Residue replacements in a nanobody against dynein light chain

The target is dynein light chain from Mesangiospermae: MLEGKAVVGETDMLQTMQQDALHLAAKALDIFDVTESTDIARFIKKDFDRVHGPGWQCIVGMDFGSFVTHYHGCFIHFCIGNLAILLFKGLGREVVSSTGDC

The starting nanobody, numbered sequentially along its chain, is: ELQLVESGGGLVQAGGSLTVSCAASGFTLSDYITGWSRQAPGKERELVAAIWSDGYTHYADTVKGRFTISRDNAKNTLYLQMNSLKPEDTAMYYCAAIVVRIVGGRYVRYDYWGQGTQVTVSG

The predicted pose of the binder on its target:
């Protein structure tokens, strides 16, 4: 259950996919502590692979820089509280995205 | 007044099955994230399975495919069906209700547990 504390940064996802990502991240945070960032990332990636097809990558942390190549429509960077989450699908067409501060 | 009472534990041979249950009183299970945790001697407590109010479920990798969590809202009772039991499943099993809030940008977690029910798998 998302408590409305998510702040979406950069994304090229459709609204419904954005909502899926936010909803899933909220569920991960219901059962994992914020320090368990790898477990949170695994939870999100595995369910996104199941629902939206394989190839998703997920990075979770308090502060990180990123520069990734991703498929069109398959990128979101968002925060819940002070935890930043990057979710994207593999190497895509030459769409270049960067993360901002949370 | 808030109470969680586990039952159904016992001794079972490897490969066997067992169902544990958790009766809740003083609150409605479906208003909480609820689940089962277990603690084996000398180990930290680990989450085994959880169920959200919308019915979404999660299982630890070590039990996925063998255990099934379910909830009967009319009886306010949580269940864990355990199949293909292994000696490493031996532990005290606790029913839990979990509340997570964001306070001042930080996560604060409250867990409510029962007394536990012992499951021992021989073999």
């Amino acid at each position: 259950m998302l408590e409305g504390k998510a702040v979406v940064g950069e994304t090229d996802m459709l609204q419904t996919m954005q909502q899926d990502a936010l909803h899933l991240a909220a569920k991960a945070l219901d059962i994992f502590d914020v320090t368990e960032s790898t477990d949170i990332a695994r939870f999100i990636k595995k369910d996104f692979d199941r629902v939206h097809g394989p190839g998703w990558q997920c990075i979770v942390g308090m502060d990180f820089g990123s520069f990734v190549t991703h498929y069109h429509g398959c990128f979101i960077h968002f925060c819940i509280g002070n935890l930043a989450i990057l979710l994207f699908k593999g190497l895509g067409r030459e769409v270049v995205s960067s993360t901002g501060d949370c | 007044e808030l109470q969680l009472v586990e039952s159904g534990g016992g001794l079972v041979q490897a490969g066997g099955s067992l169902t544990v249950s958790c009766a809740a009183s003083g609150f409605t299970l479906s208003d909480y994230i609820t689940g089962w945790s277990r603690q084996a001697p000398g180990k930290e407590r680990e989450l085994v399975a959880a169920i959200w109010s919308d019915g979404y479920t999660h299982y630890a990798d070590t039990v996925k495919g063998r255990f099934t969590i379910s909830r009967d809202n009319a009886k306010n009772t949580l269940y864990l069906q355990m199949n293909s039991l292994k000696p490493e499943d031996t532990a005290m099993y606790y029913c839990a209700a979990i509340v997570v809030r964001i306070v001042g940008g930080r996560y604060v977690r409250y867990d409510y547990w029962g007394q536990g029910t012992q499951v021992t798998v021989s073999g």

All structures and changes in binding described here are computed predictions, and none has been confirmed by measurement.

Round 1 makes the replacement Tyr107Ile in the nanobody's CDR3. The predicted binding verdict: worsened. Tyr107 rests against target Val34 and hydrogen bonds to the backbone of target Ile80, whereas the variant cannot be placed reliably. Isoleucine has no hydroxyl to make that bond, which may matter in this setting. The starting design remains the parent, the best design so far.

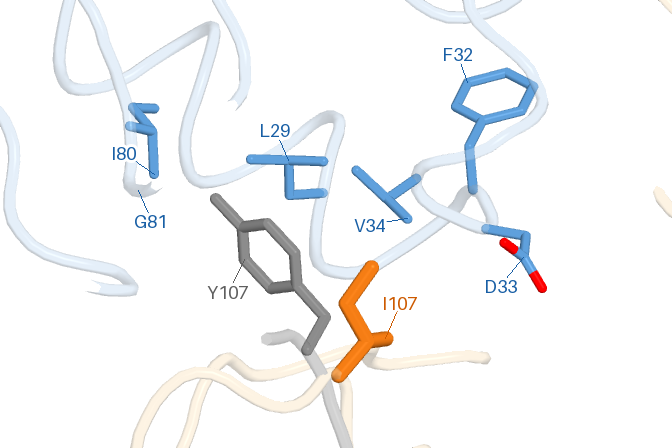
Tyr107Ile, with the old side chain gray, the new one orange and target residues, including Val34 and Ile80, blue. Here and below, any dashes link polar atoms that lie close in one sampled model; the text follows the consensus of the predictions, so the two can differ.

Round 2 tries His58Tyr in CDR2. The variant's modelled grip on the target is tighter than before. Histidine touches target Ile31 and Phe43, and tyrosine keeps both while also reaching Phe32. The larger ring probably covers this hydrophobic patch more fully. The variant becomes the parent.

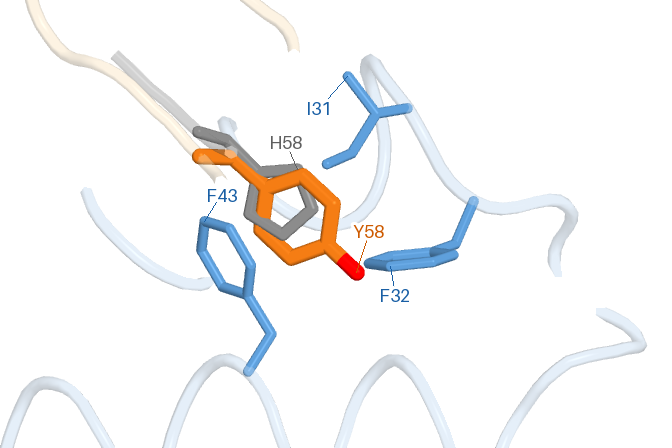
His58Tyr beside target Ile31, Phe32 and Phe43.

Round 3 tests Ile33Val in CDR1, computed to be a probable improvement. Both side chains lie against target Asp30, so the contacts do not explain the gain, although less hydrocarbon beside a charged group may be easier to accommodate. Val33 is carried forward.

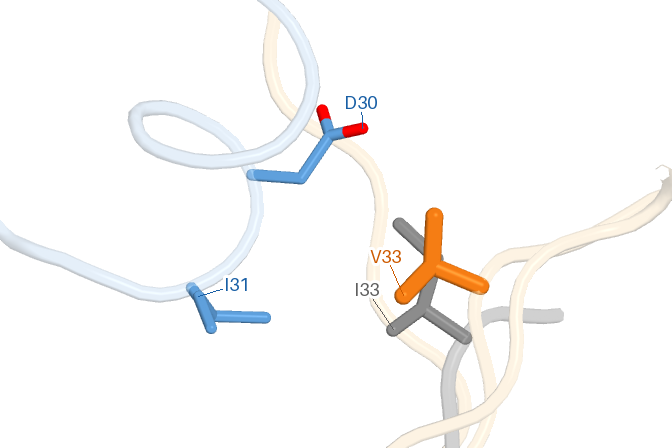
Ile33Val beside target Asp30 and Ile31.

In round 4, Tyr56Leu in CDR2 is predicted to weaken binding greatly. Tyrosine spans target Leu24, Lys27, Phe43 and Asp47, and hydrogen bonds to Asp47. Leucine retains only Lys27. Elsewhere, binder Ile102 gains target Gly81, but binder Trp52 and Val100 lose target Phe43 and Asp30, respectively. Leucine seems to surrender a broad contact without offering a polar bond in return, and the parent stays.

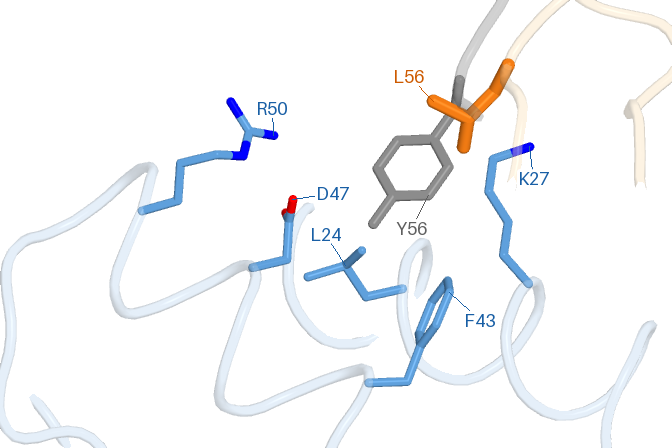
Tyr56Leu among target Leu24, Lys27, Phe43 and Asp47.

Round 5 introduces Trp52Asn in CDR2. The calculations indicate that it strongly disfavors complex formation. Tryptophan lies across target Lys27, Asp30, Ile31 and Phe43 and donates a hydrogen bond to Asp30. The variant has no dependable binding geometry, plausibly because a small amide cannot cover this helical surface. Trp52 is kept.

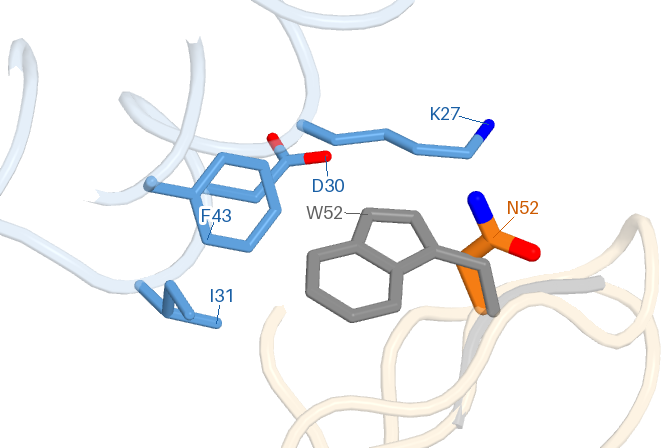
Trp52Asn laid onto the parent's pose, with target Lys27, Asp30, Ile31 and Phe43.

Round 6 tries Tyr56Val. The predicted verdict on binding: worsened. Like leucine, valine touches only target Lys27, giving up the wider packing and the bond to target Asp47. Again, a nonpolar side chain seems to offer nothing in exchange. The parent is unchanged.

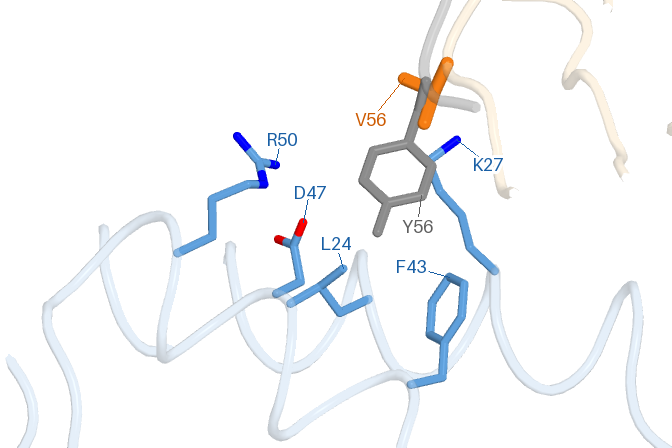
Tyr56Val among target Leu24, Lys27, Phe43 and Asp47.

Round 7 makes Arg109Phe in CDR3. This variant's expected grip is far looser than the parent's. Arginine leans on target Ile31 and hydrogen bonds to its backbone, while the variant's position on the target is uncertain. A phenyl ring cannot donate that bond, which is a likely cause of the drop. Arg109 stays.

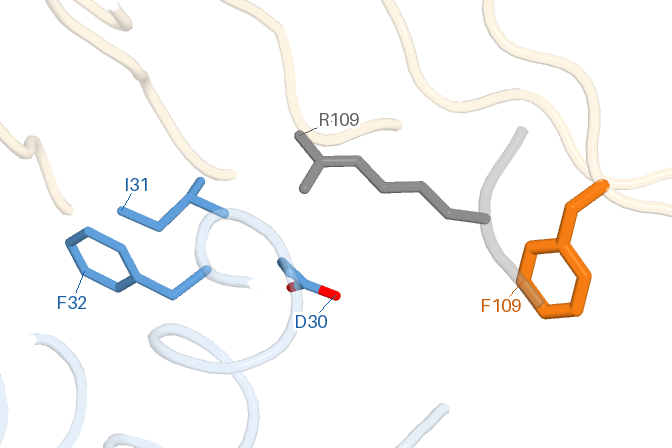
Arg109Phe laid onto the parent's pose, with target Asp30, Ile31 and Phe32.

Round 8 combines Asp54Ile and Tyr56Thr in CDR2. The prediction is a probable impairment, and a large one. In the parent, Asp54 forms a salt bridge with target Lys27 and Tyr56 bonds to target Asp47. No trustworthy arrangement emerges for the variant. Isoleucine lacks the charge and threonine lacks the reach, but the blame cannot be divided between them. Neither is kept.

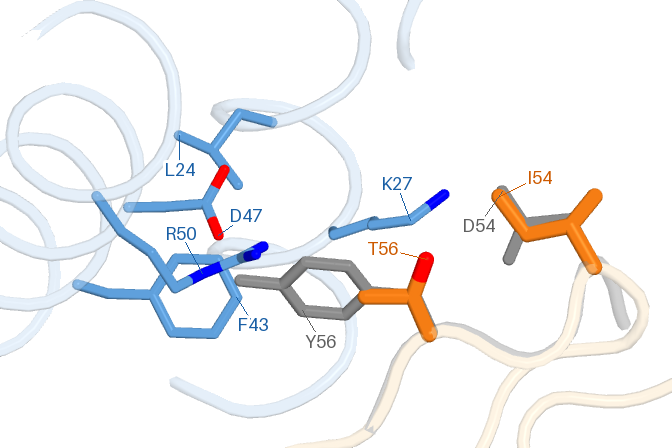
Asp54Ile and Tyr56Thr laid onto the parent's pose, near target Lys27, Phe43 and Asp47.

Round 9 tests Trp52Gln, which is predicted to weaken binding sharply. Tryptophan's contacts with target Lys27, Asp30, Ile31 and Phe43 give way to a complex that cannot be modelled with confidence. Glutamine, like asparagine, can donate a hydrogen bond, so the broad ring is probably what both are missing. The parent stands.

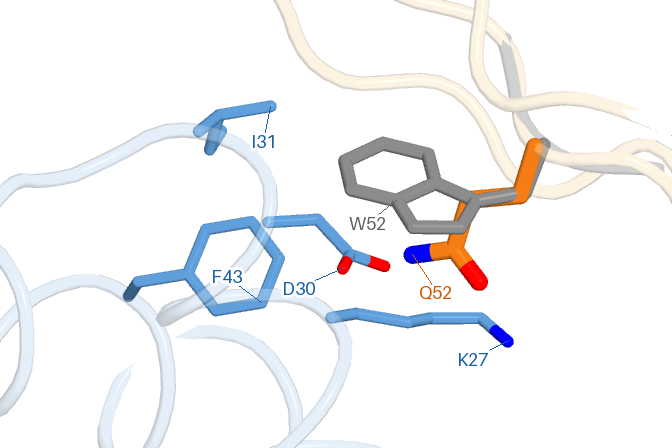
Trp52Gln laid onto the parent's pose, with target Lys27, Asp30, Ile31 and Phe43.

Round 10 pairs Tyr56Ser with Tyr107Ile. The calculations indicate that together they favor complex formation. Ser56 trades tyrosine's packing and its bond to target Asp47 for a hydrogen bond to target Lys27. Ile107 gives up target Leu2 and the bond to Ile80, but still nestles against Leu29, Val34 and Ile80, adds Leu83, and bonds through its own backbone to target Asn82.

The surroundings shift too. Binder Gly105 makes a backbone-to-backbone hydrogen bond with target Asn82, and binder Ile98 and Ile102 gain target Asp30 and Gly81, respectively. Binder Trp52 and Val100 lose target Phe43 and Asp30, and binder Asp61 loses its salt bridge to target Lys46. CDR3 may be settling into a better fit. However, Tyr107Ile fared worse alone in the starting design and Tyr56Ser is untested alone, so neither can claim the credit. Both enter the parent.

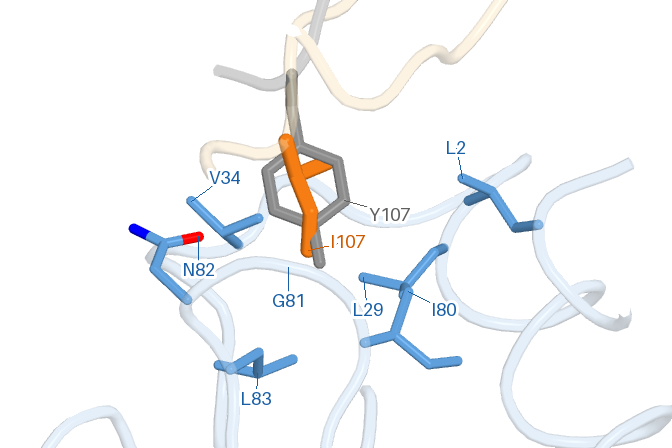
Tyr107Ile among target Leu29, Val34, Ile80, Asn82 and Leu83.

Round 11 makes Arg106Asn in CDR3. The computed binding verdict: about steady. Arginine rests on target Asn82, whereas asparagine hydrogen bonds to it. Meanwhile, binder Ile107 loses its backbone bond to that same residue, so the changes may cancel. The parent keeps Arg106.

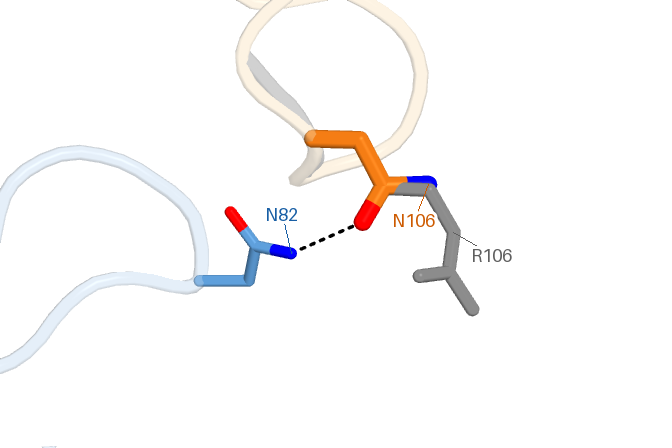
Arg106Asn beside target Asn82.

Round 12 tries Val33Thr, and the modelled grip is tighter than before. Threonine keeps valine's contact with target Asp30 and adds a hydrogen bond to it. The two side chains have nearly the same shape, which points to the hydroxyl as a better neighbor for the carboxylate. Binder Trp52 also regains target Phe43, although the backbone bond from binder Ile107 to target Asn82 is lost. Thr33 is carried forward.

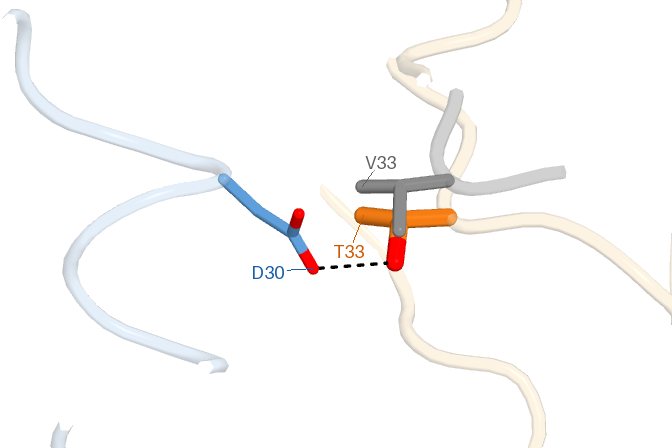
Val33Thr beside target Asp30.

Round 13 combines Ile102Trp and Gly105Asn in CDR3, a probable impairment by prediction. Tryptophan meets the same target residues as isoleucine: Leu2, Lys5, Ile80 and Gly81. Asn105 loses glycine's backbone bond to target Asn82 and only grazes Gly81. Binder Leu47, Asp61 and Arg109 gain contacts, but Thr33 loses its bond to target Asp30, and binder Ile98 and Ile107 lose some packing. Added bulk may unseat the loop, though either replacement could be responsible. Both are dropped.

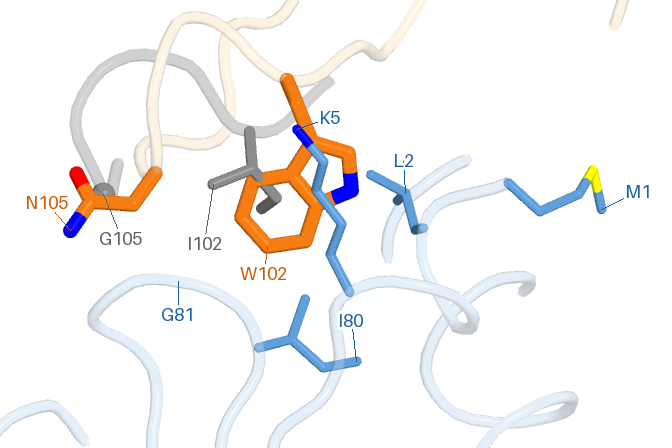
Ile102Trp and Gly105Asn near target Leu2, Lys5, Ile80 and Gly81.

In round 14, Thr33Tyr is expected to weaken binding greatly. Tyrosine touches target Asp30 and Ile31 but lacks threonine's hydrogen bond. Binder Tyr58 loses target Phe32 and binder Ile98 loses target Asp30, while binder Arg109 gains a bond to the backbone of target Ile31. The ring probably crowds its neighbors and carries its hydroxyl too far out. Thr33 stays.

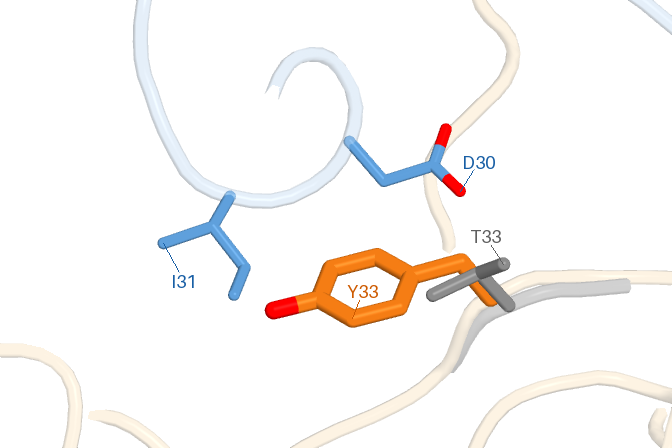
Thr33Tyr beside target Asp30 and Ile31.

Round 15 tests Val99Ile in CDR3. The calculations indicate that it is roughly neutral toward complex formation. Neither side chain makes lasting contact with the target, so the extra carbon presumably has nothing to engage. The parent is unchanged.

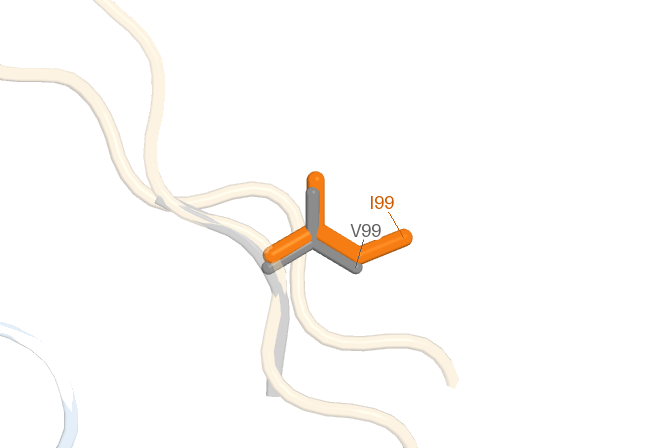
Val99Ile, with no target residue close enough to be drawn.

Round 16 makes Ser53Lys in CDR2. The predicted binding verdict: essentially steady. Serine has no persistent target contact, and lysine merely brushes target Met1. Binder Trp52 gains a hydrogen bond to the backbone of target Lys27, without evident benefit. Ser53 is kept.

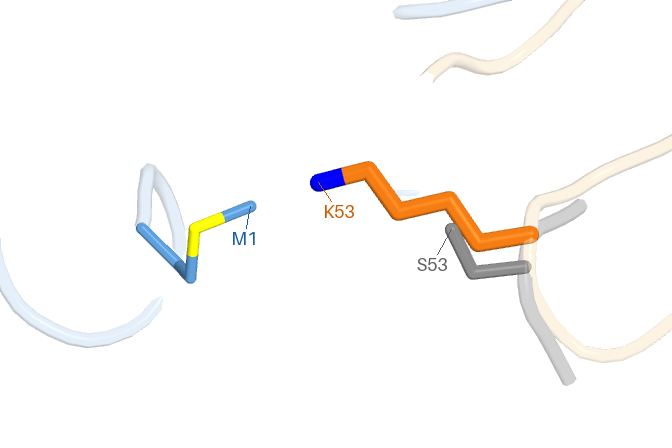
Ser53Lys near target Met1.

The best design overall is the parent from round 12, which carries Ile33Thr, Tyr56Ser, His58Tyr and Tyr107Ile. It is predicted to bind far better than the start, with a confidently modelled interface.

Its sequence is: ELQLVESGGGLVQAGGSLTVSCAASGFTLSDYTTGWSRQAPGKERELVAAIWSDGSTYYADTVKGRFTISRDNAKNTLYLQMNSLKPEDTAMYYCAAIVVRIVGGRIVRYDYWGQGTQVTVSG

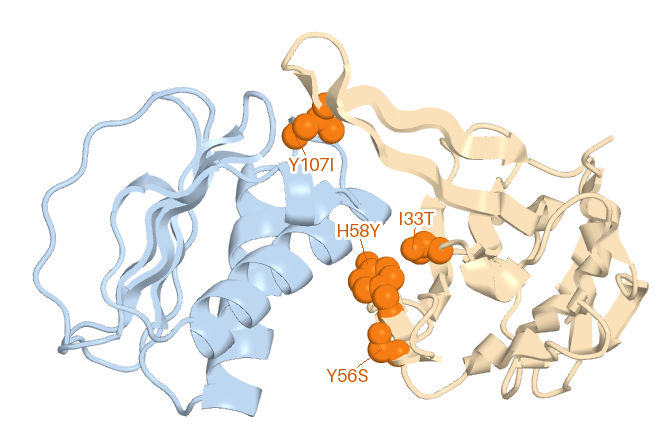
The final complex, with the target pale blue, the binder pale orange and side chains that differ from the start as orange spheres.

The predictions favor a binder that covers the target's helical stretch from Lys27 to Ile31 with a mix of aromatic and polar groups. Binder Trp52 and Tyr58 supply broad rings for the patch formed by target Ile31, Phe32 and Phe43. Binder position 33 does best with a small hydrogen bond donor, threonine, facing target Asp30. Binder Asp54 and Ser56 give target Lys27 an opposite charge and a hydroxyl, while binder Arg109 bonds to the backbone of target Leu29 and Asp30.

In CDR3, the favored design sets aliphatic Ile102 and Ile107 around target Ile80 and keeps Gly105 against the backbone of target Asn82. Ile107 is supported only in company with Ser56, so the two are best kept together. On the binder, the predictions argue against amides at 52, a bulky ring at 33, leucine or valine at 56 and phenylalanine at 109, as well as the pairs Asp54Ile with Tyr56Thr and Ile102Trp with Gly105Asn.